The target was dephospho-CoA kinase from Alphaproteobacteria.

Target sequence: MMIVGLTGGIATGKSTTAEMIRGAGIPVHDADAAVHQLMVPGGAAIAPITVMFGSDMVAEDGSVDRQKLGGVVFGNPEKRRALEAIIHPLVTAHRDRFLQEQRQKNTAMVVLDVPLLFETGGDANCDFVILCYADDQTQRSRGLARAGMTEDKWTAILASQMPMSEKRARADAVIETQHGMEPARQQLVAILEQLRAGPVENSRKRTGPNATGGAET

Starting minibinder sequence: SYLRERLEVLERHIVAIARKEARETAGKSGLPAAERYRKALKDALNFAVDQGVPLRLVIFAGQ

Structure prediction before any mutation:
Amino acid sequence: MMIVGLTGGIATGKSTTAEMIRGAGIPVHDADAAVHQLMVPGGAAIAPITVMFGSDMVAEDGSVDRQKLGGVVFGNPEKRRALEAIIHPLVTAHRDRFLQEQRQKNTAMVVLDVPLLFETGGDANCDFVILCYADDQTQRSRGLARAGMTEDKWTAILASQMPMSEKRARADAVIETQHGMEPARQQLVAILEQLRAGPVENSRKRTGPNATGGAET
Amino acid sequence: SYLRERLEVLERHIVAIARKEARETAGKSGLPAAERYRKALKDALNFAVDQGVPLRLVIFAGQ
């Protein structure tokens, strides 16, 4: 099974690209949706967050109050590590169940939609990485168009992410979204056709492993 | 980890935004300086949380 990473940066068109991939019949695991599912009423994160941070972190509807939780962990490295220790294993287990299910169905290709793929080193778990890209001016223009966004807030968010130039250098393919939706769709279709044709070489796979038979797959 | 460093960078920017806003509202709100700062900090942090930024950085931080 080929595991394709999909990533981007703020305002680079990743969610639209993920919907195009689903429309092509390819299973997509959305890391942000997985976190959301952990934090809705009955989600697996409710009990451990309540135990660690108190019941006031849970809103009246039974979901995690993300703004309150953000405020509690802000400037508090120990509380941030406690939250990480709760959520990271749950998100990993959610992703691993998805991968296991698709392997059992003999699915040829899956996509992991991960906002911080390179920042986490999660690209090491992918056979191929697609970057949703926009140039600096397009990214900034889209970002500043968001309600309540300011220059200072934009700078703060960008400083929290790996630069797009570094992501572009590490990705195996790039979808440039600054030219509009239809050119981006054509770039995606071309990438998917290449991958379905079974590329012989991939920049993430060095060739040695097929000679060893050491992979238990 | 890389993400823990990026989160500290984000926190420093959020503090700077809050301090700037607290100075800009001096004499307009009638609130004490500490309360103006706490409100500005809460507002800037809530904006970042609504963009998904702080929780993503914590959740996906490497071990």

All structures and binding effects described here were computational predictions, not experimental measurements.

## Variant 1: A61→D

A61, in the binder's third helix, grazed the target's E84. After A61→D, the binder was predicted to bind much more loosely, and the starting design remained the template. The variant could not be placed on the target with confidence. Repulsion between the new carboxylate and E84 was a plausible cause.

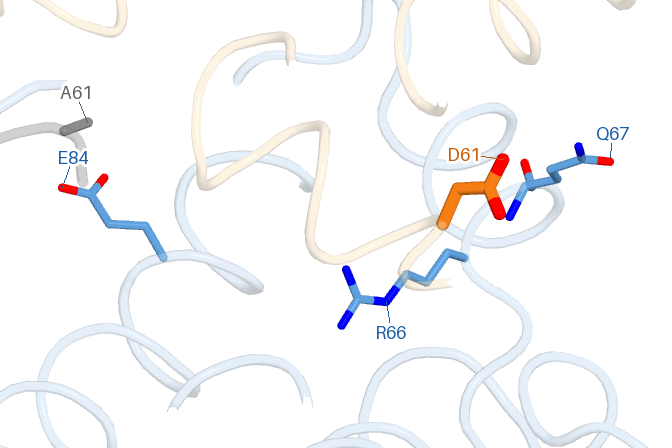
A61→D laid onto the template's pose near target R66, Q67 and E84, with the old side chain gray, the new one orange and target residues blue. Here and below, any dashes link polar atoms that lie close in one sampled model; the description keeps to bonds found in a majority of the models.

## Variant 2: L10→R

L10, in the first helix, rested against the target's A156. The L10→R variant was modelled to bind far worse and was discarded. No reliable pose emerged, perhaps because a long, charged side chain was poorly accommodated against a small nonpolar one.

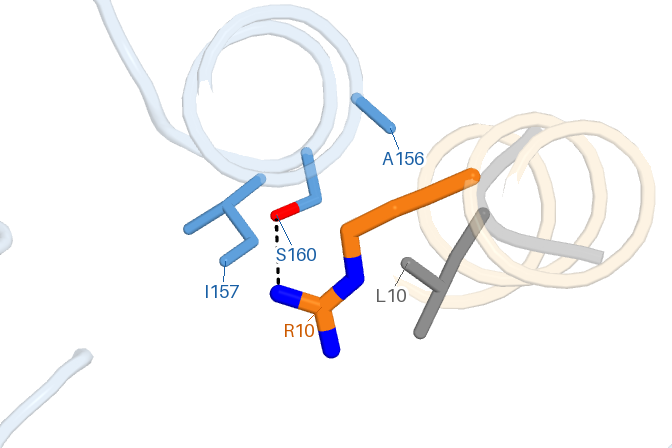
L10→R beside target A156, I157 and S160.

## Variant 3: L10→Q

The same leucine, packed against target A156, was changed to glutamine. The computed verdict was detrimental, so L10 stayed. Q10 hydrogen-bonded to the target's S160 and the backbone of A156. These bonds apparently did not repay the loss of nonpolar packing and the cost of stripping water from an amide.

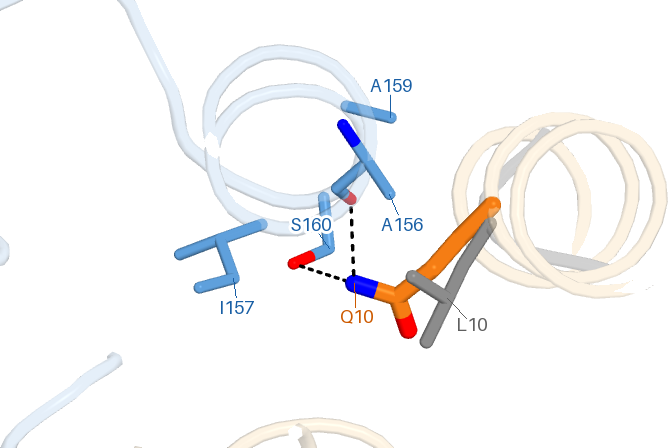
L10→Q beside target A156, I157, A159 and S160.

## Variant 4: G62→Y

G62, in the binder's terminal loop, lay in marginal contact with target E84. After G62→Y, predicted binding was about as before, and the template was unchanged. Y62 packed against target T120, while binder H13 lost touch with T155. An added contact did not necessarily mean a net gain.

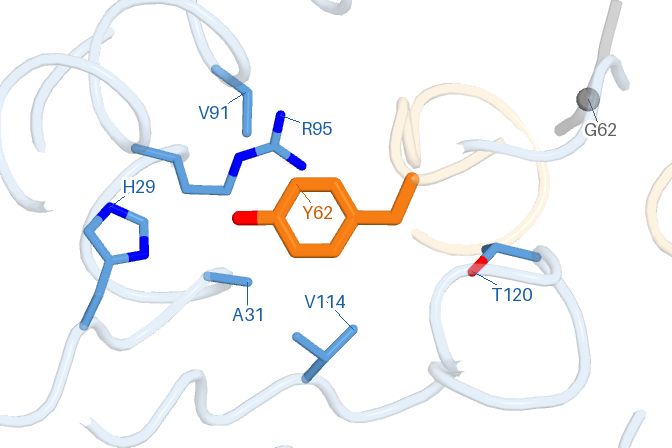
G62→Y, with the template laid onto the new pose, near target H29, A31, V91, R95, V114 and T120.

## Variant 5: D50→H

D50, in the second helix, formed a hydrogen bond with target Q67. The D50→H variant was predicted to bind worse and was dropped. H50 found no lasting partner on the target, suggesting that the ring could not reproduce the carboxylate's hydrogen-bonding geometry.

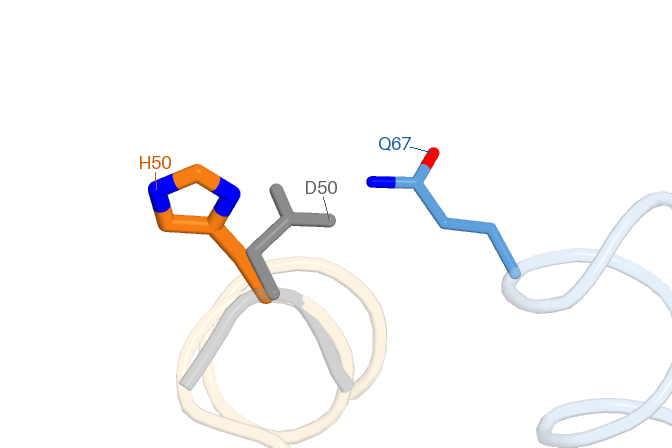
D50→H beside target Q67.

## Variant 6: L55→E

L55, in the third helix, packed against target R66. The L55→E substitution was predicted to be strongly detrimental and was rejected. E55 formed a salt bridge with R66, but binder N46 lost both its hydrogen bond and its packing with target Q67. The charge pair seemed a poor exchange for leucine's nonpolar surface and the neighbouring contacts.

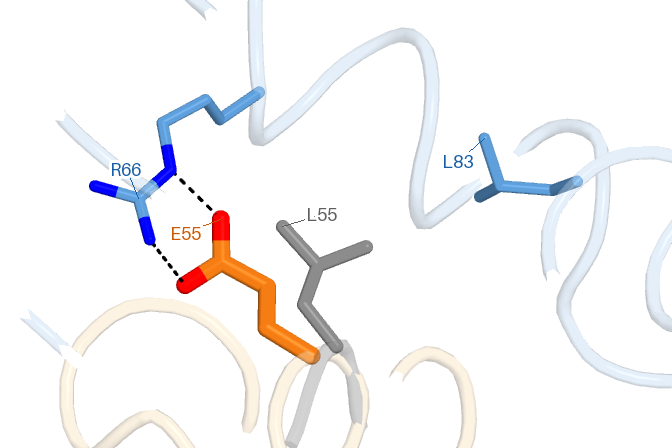
L55→E beside target R66 and L83.

## Variant 7: I17→F and L55→H

I17, in the first helix, lay against target D152 and K153, and L55 against R66. After I17→F and L55→H, much looser binding was expected, and neither was kept. The complex had no dependable pose. Either ring might have fitted badly in place of an aliphatic side chain, but their effects could not be separated.

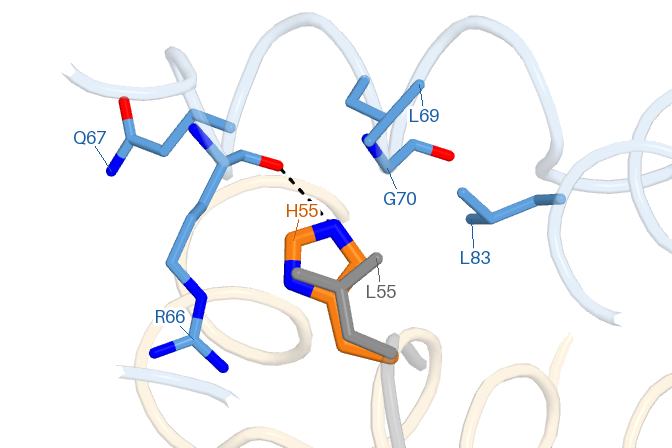
L55→H beside target R66, Q67, L69, G70 and L83.

## Variant 8: L7→N

L7, in the first helix, packed against target R80. The L7→N variant was computed to bind far worse and was set aside. N7 still touched R80, although binder N46 lost its hydrogen bond to target Q67. A short polar amide was probably a poor cover for the arginine's hydrocarbon stem.

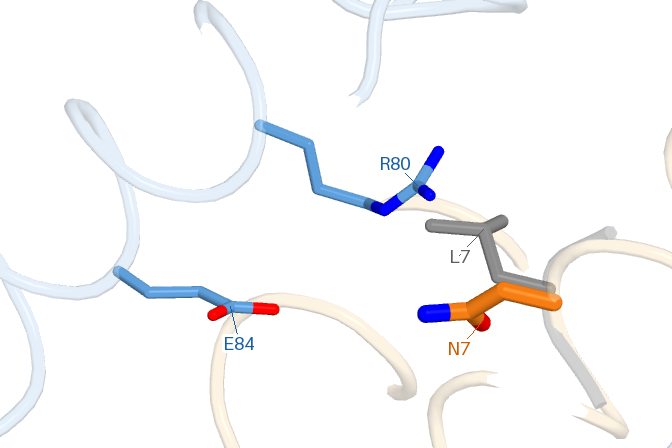
L7→N beside target R80 and E84.

## Variant 9: L7→Y

The leucine against target R80 was next replaced with tyrosine. The predicted effect was beneficial, and this variant became the template. Y7 also packed on R80, while binder H13 shifted from target T155 to A159. An aromatic ring can lie along an arginine's stem or stack with its charged group, which may have accounted for the gain.

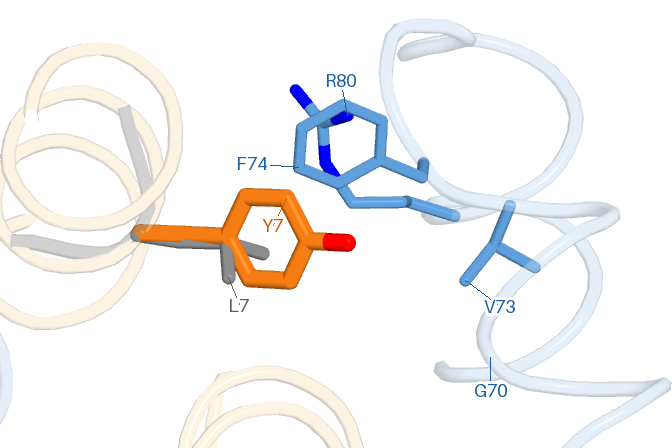
L7→Y beside target G70, V73, F74 and R80.

## Variant 10: L3→E and I14→T

In the template's first helix, L3 contacted target E119 and T120, and I14 contacted F74. After L3→E and I14→T, the binder was computed to bind much more loosely, so both were abandoned. E3 retained only T120, T14 lost F74, and binder H13, V49 and A61 each lost a contact. Charge repulsion from E119 and reduced nonpolar cover of F74 were both possible causes.

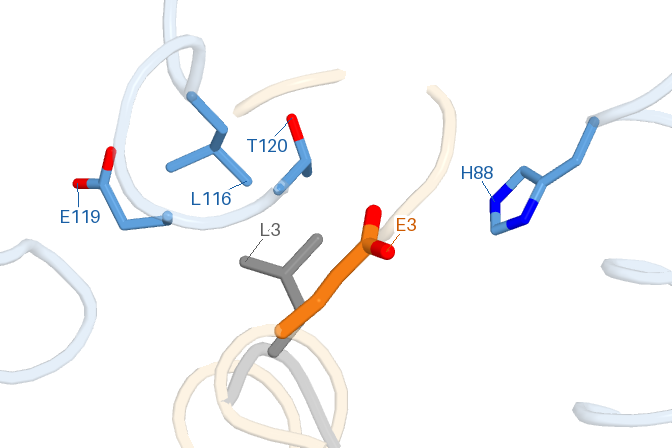
L3→E beside target H88, L116, E119 and T120.

## Variant 11: Y7→E

The tyrosine packed against target R80 was exchanged for glutamate. The Y7→E variant was predicted to bind far worse, and Y7 was retained. E7 both touched R80 and formed a salt bridge with it. As with asparagine, the result suggested that this position needed nonpolar surface. Binder E11 already paired with R80, so a second acid may have had little to add.

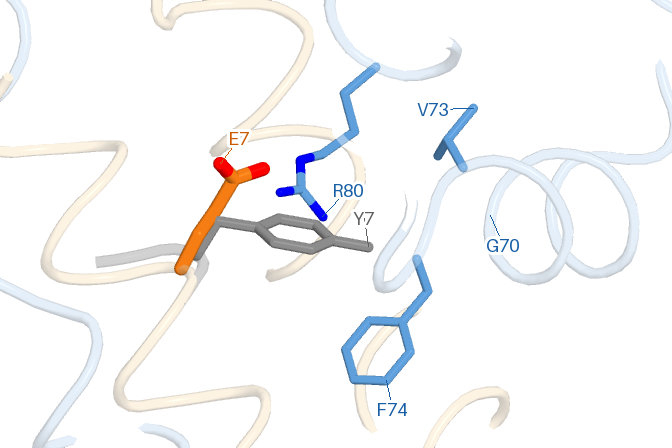
Y7→E beside target G70, V73, F74 and R80.

## Variant 12: A48→F

A48, in the second helix, made no consistent contact with the target. The modelled verdict on A48→F was beneficial, and it joined Y7 in the template. F48 packed against target K153, A156 and I157, while binder Q51 gave up its contact with I157. The ring probably filled nonpolar space that alanine was too small to reach.

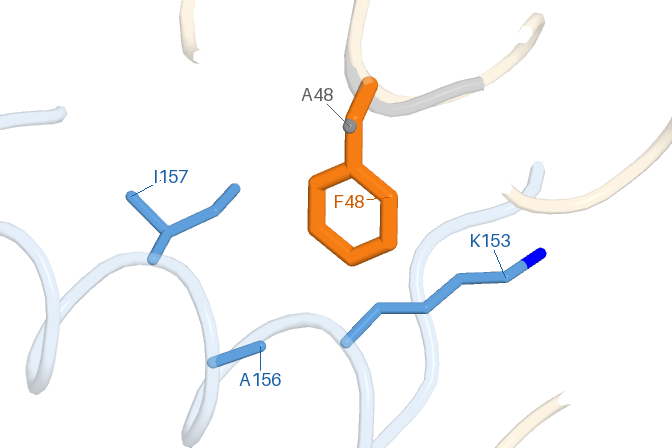
A48→F beside target K153, A156 and I157.

## Variant 13: L10→Q with Y7 and F48 present

L10 still rested on target A156 in this template. After L10→Q, the binder was again predicted to bind more loosely, and leucine was kept. Q10 packed against and hydrogen-bonded to target S160, and binder E8 gained a salt bridge with R80, while V9 lost A159. In both backgrounds, new polar bonds appeared insufficient to replace the leucine's packing.

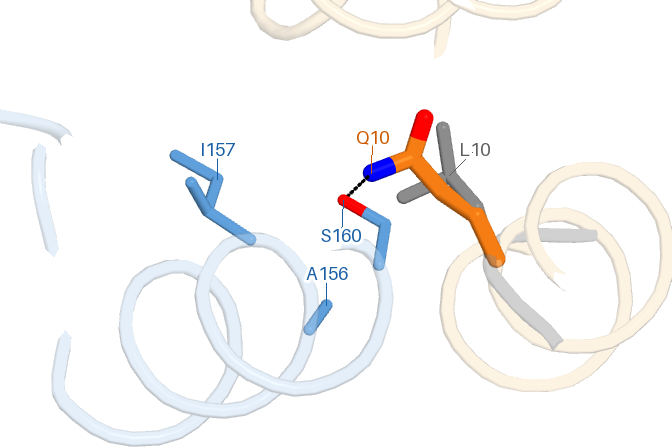
L10→Q beside target A156, I157 and S160.

## Variant 14: Y7→L and P54→Y

Y7 lay against target R80, whereas P54, in the third helix, had no persistent target contact. The variant with Y7→L and P54→Y was predicted to bind better, and it became the template.

L7 kept the R80 contact, and Y54 packed against target G70, V73 and F74. Binder E11, V15 and R56 gained packing on target R80, F74 and L116, respectively. Binder R4 lost its salt bridge with E84, and V9 and H13 left A159. The new nonpolar contacts of Y54 offered a plausible explanation, particularly since tyrosine had earlier outperformed leucine at position 7, but P54→Y was never tested alone.

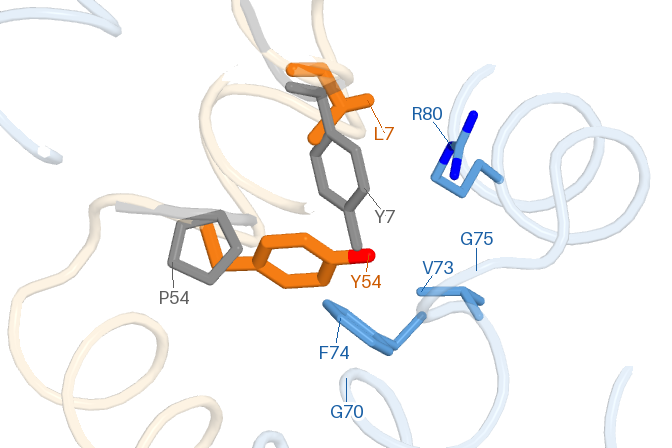
P54→Y and Y7→L beside target G70, V73, F74, G75 and R80.

## Variant 15: E8→F and L57→A

E8, in the first helix, only brushed target R80, and L57, in the third, lightly touched L116 and S160. Together, E8→F and L57→A were predicted to be inconsequential and were not adopted. Neither new residue held a target contact, although binder L10 gained one with S160. Both positions seemed peripheral, unless opposing effects had cancelled.

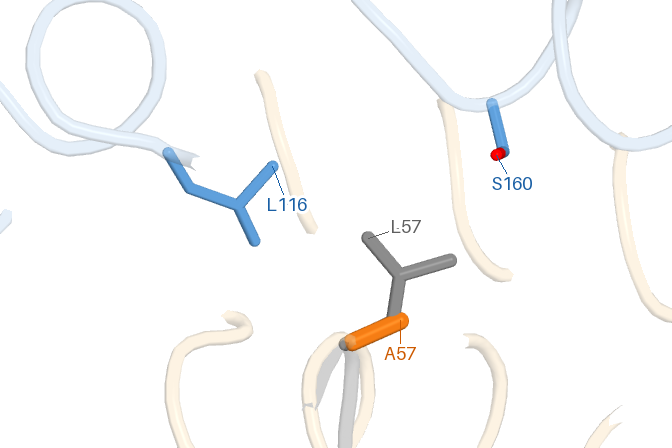
L57→A beside target L116 and S160.

## Variant 16: L7→W and N46→S

L7 packed on target R80, while N46, in the second helix, both packed against and hydrogen-bonded to Q67. After L7→W and N46→S, looser binding was predicted, and the template stood. W7 still met R80, and S46 kept the hydrogen bond but not the packing. Among other shifts, binder L3 lost target L116, E11 lost its packing on R80, and F60 traded H88 for A31. Tryptophan may have been too bulky or serine too small, but neither was examined separately.

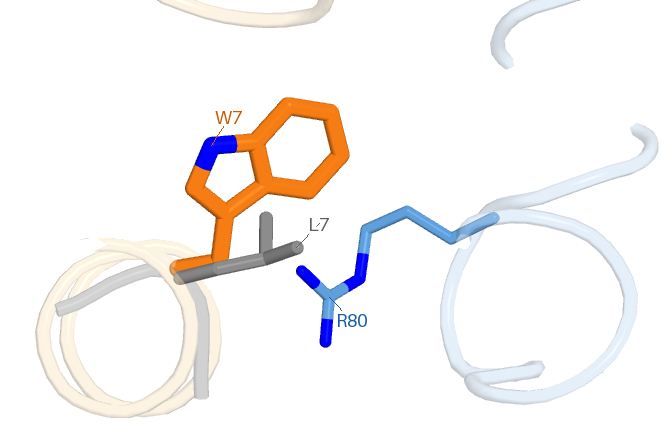
L7→W beside target R80.

## The resulting design

Variant 14 was the best overall, with a confidently modelled interface and far better predicted binding than the starting design. It differed from the start only by A48→F and P54→Y, since position 7 had returned to leucine.

Final sequence: SYLRERLEVLERHIVAIARKEARETAGKSGLPAAERYRKALKDALNFFVDQGVYLRLVIFAGQ

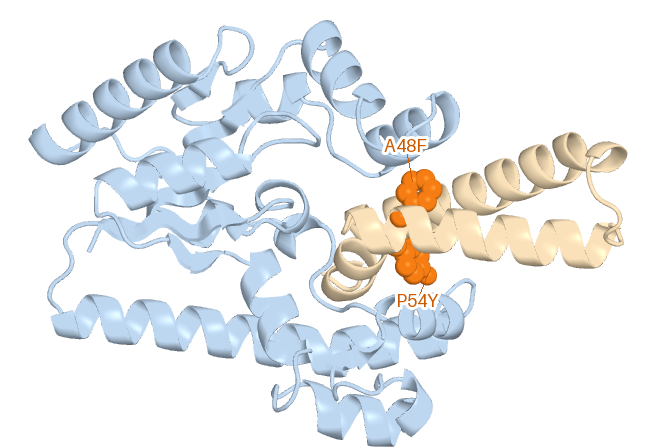
The final complex, with the target pale blue, the binder pale orange and side chains that differ from the start as orange spheres.

## What the predictions favored

The predictions favored nonpolar cover of two target surfaces. Around A156 and I157, the binder did best with leucine at 10 and phenylalanine at 48. Around F74, the best design placed tyrosine at 54 alongside I14, V15, L41 and L45. Target R80 was well served by leucine or tyrosine at binder position 7, and R66 by leucine at 55.

Among polar contacts, binder D50 was preferred to histidine opposite target Q67, which also bonded to N46. Binder E11, K20 and R56 held salt bridges with target R80, D152 and D32, respectively, though these residues were never varied. Positions 8, 57 and 62 appeared more tolerant.

The changes to avoid were an acid at binder position 61, near target E84, and the polar or charged replacements tried at 7, 10 and 55. Even when those replacements made new hydrogen bonds or salt bridges, predicted binding weakened. The models favored keeping existing nonpolar packing and extending it with aromatic side chains from positions that had not yet engaged the target.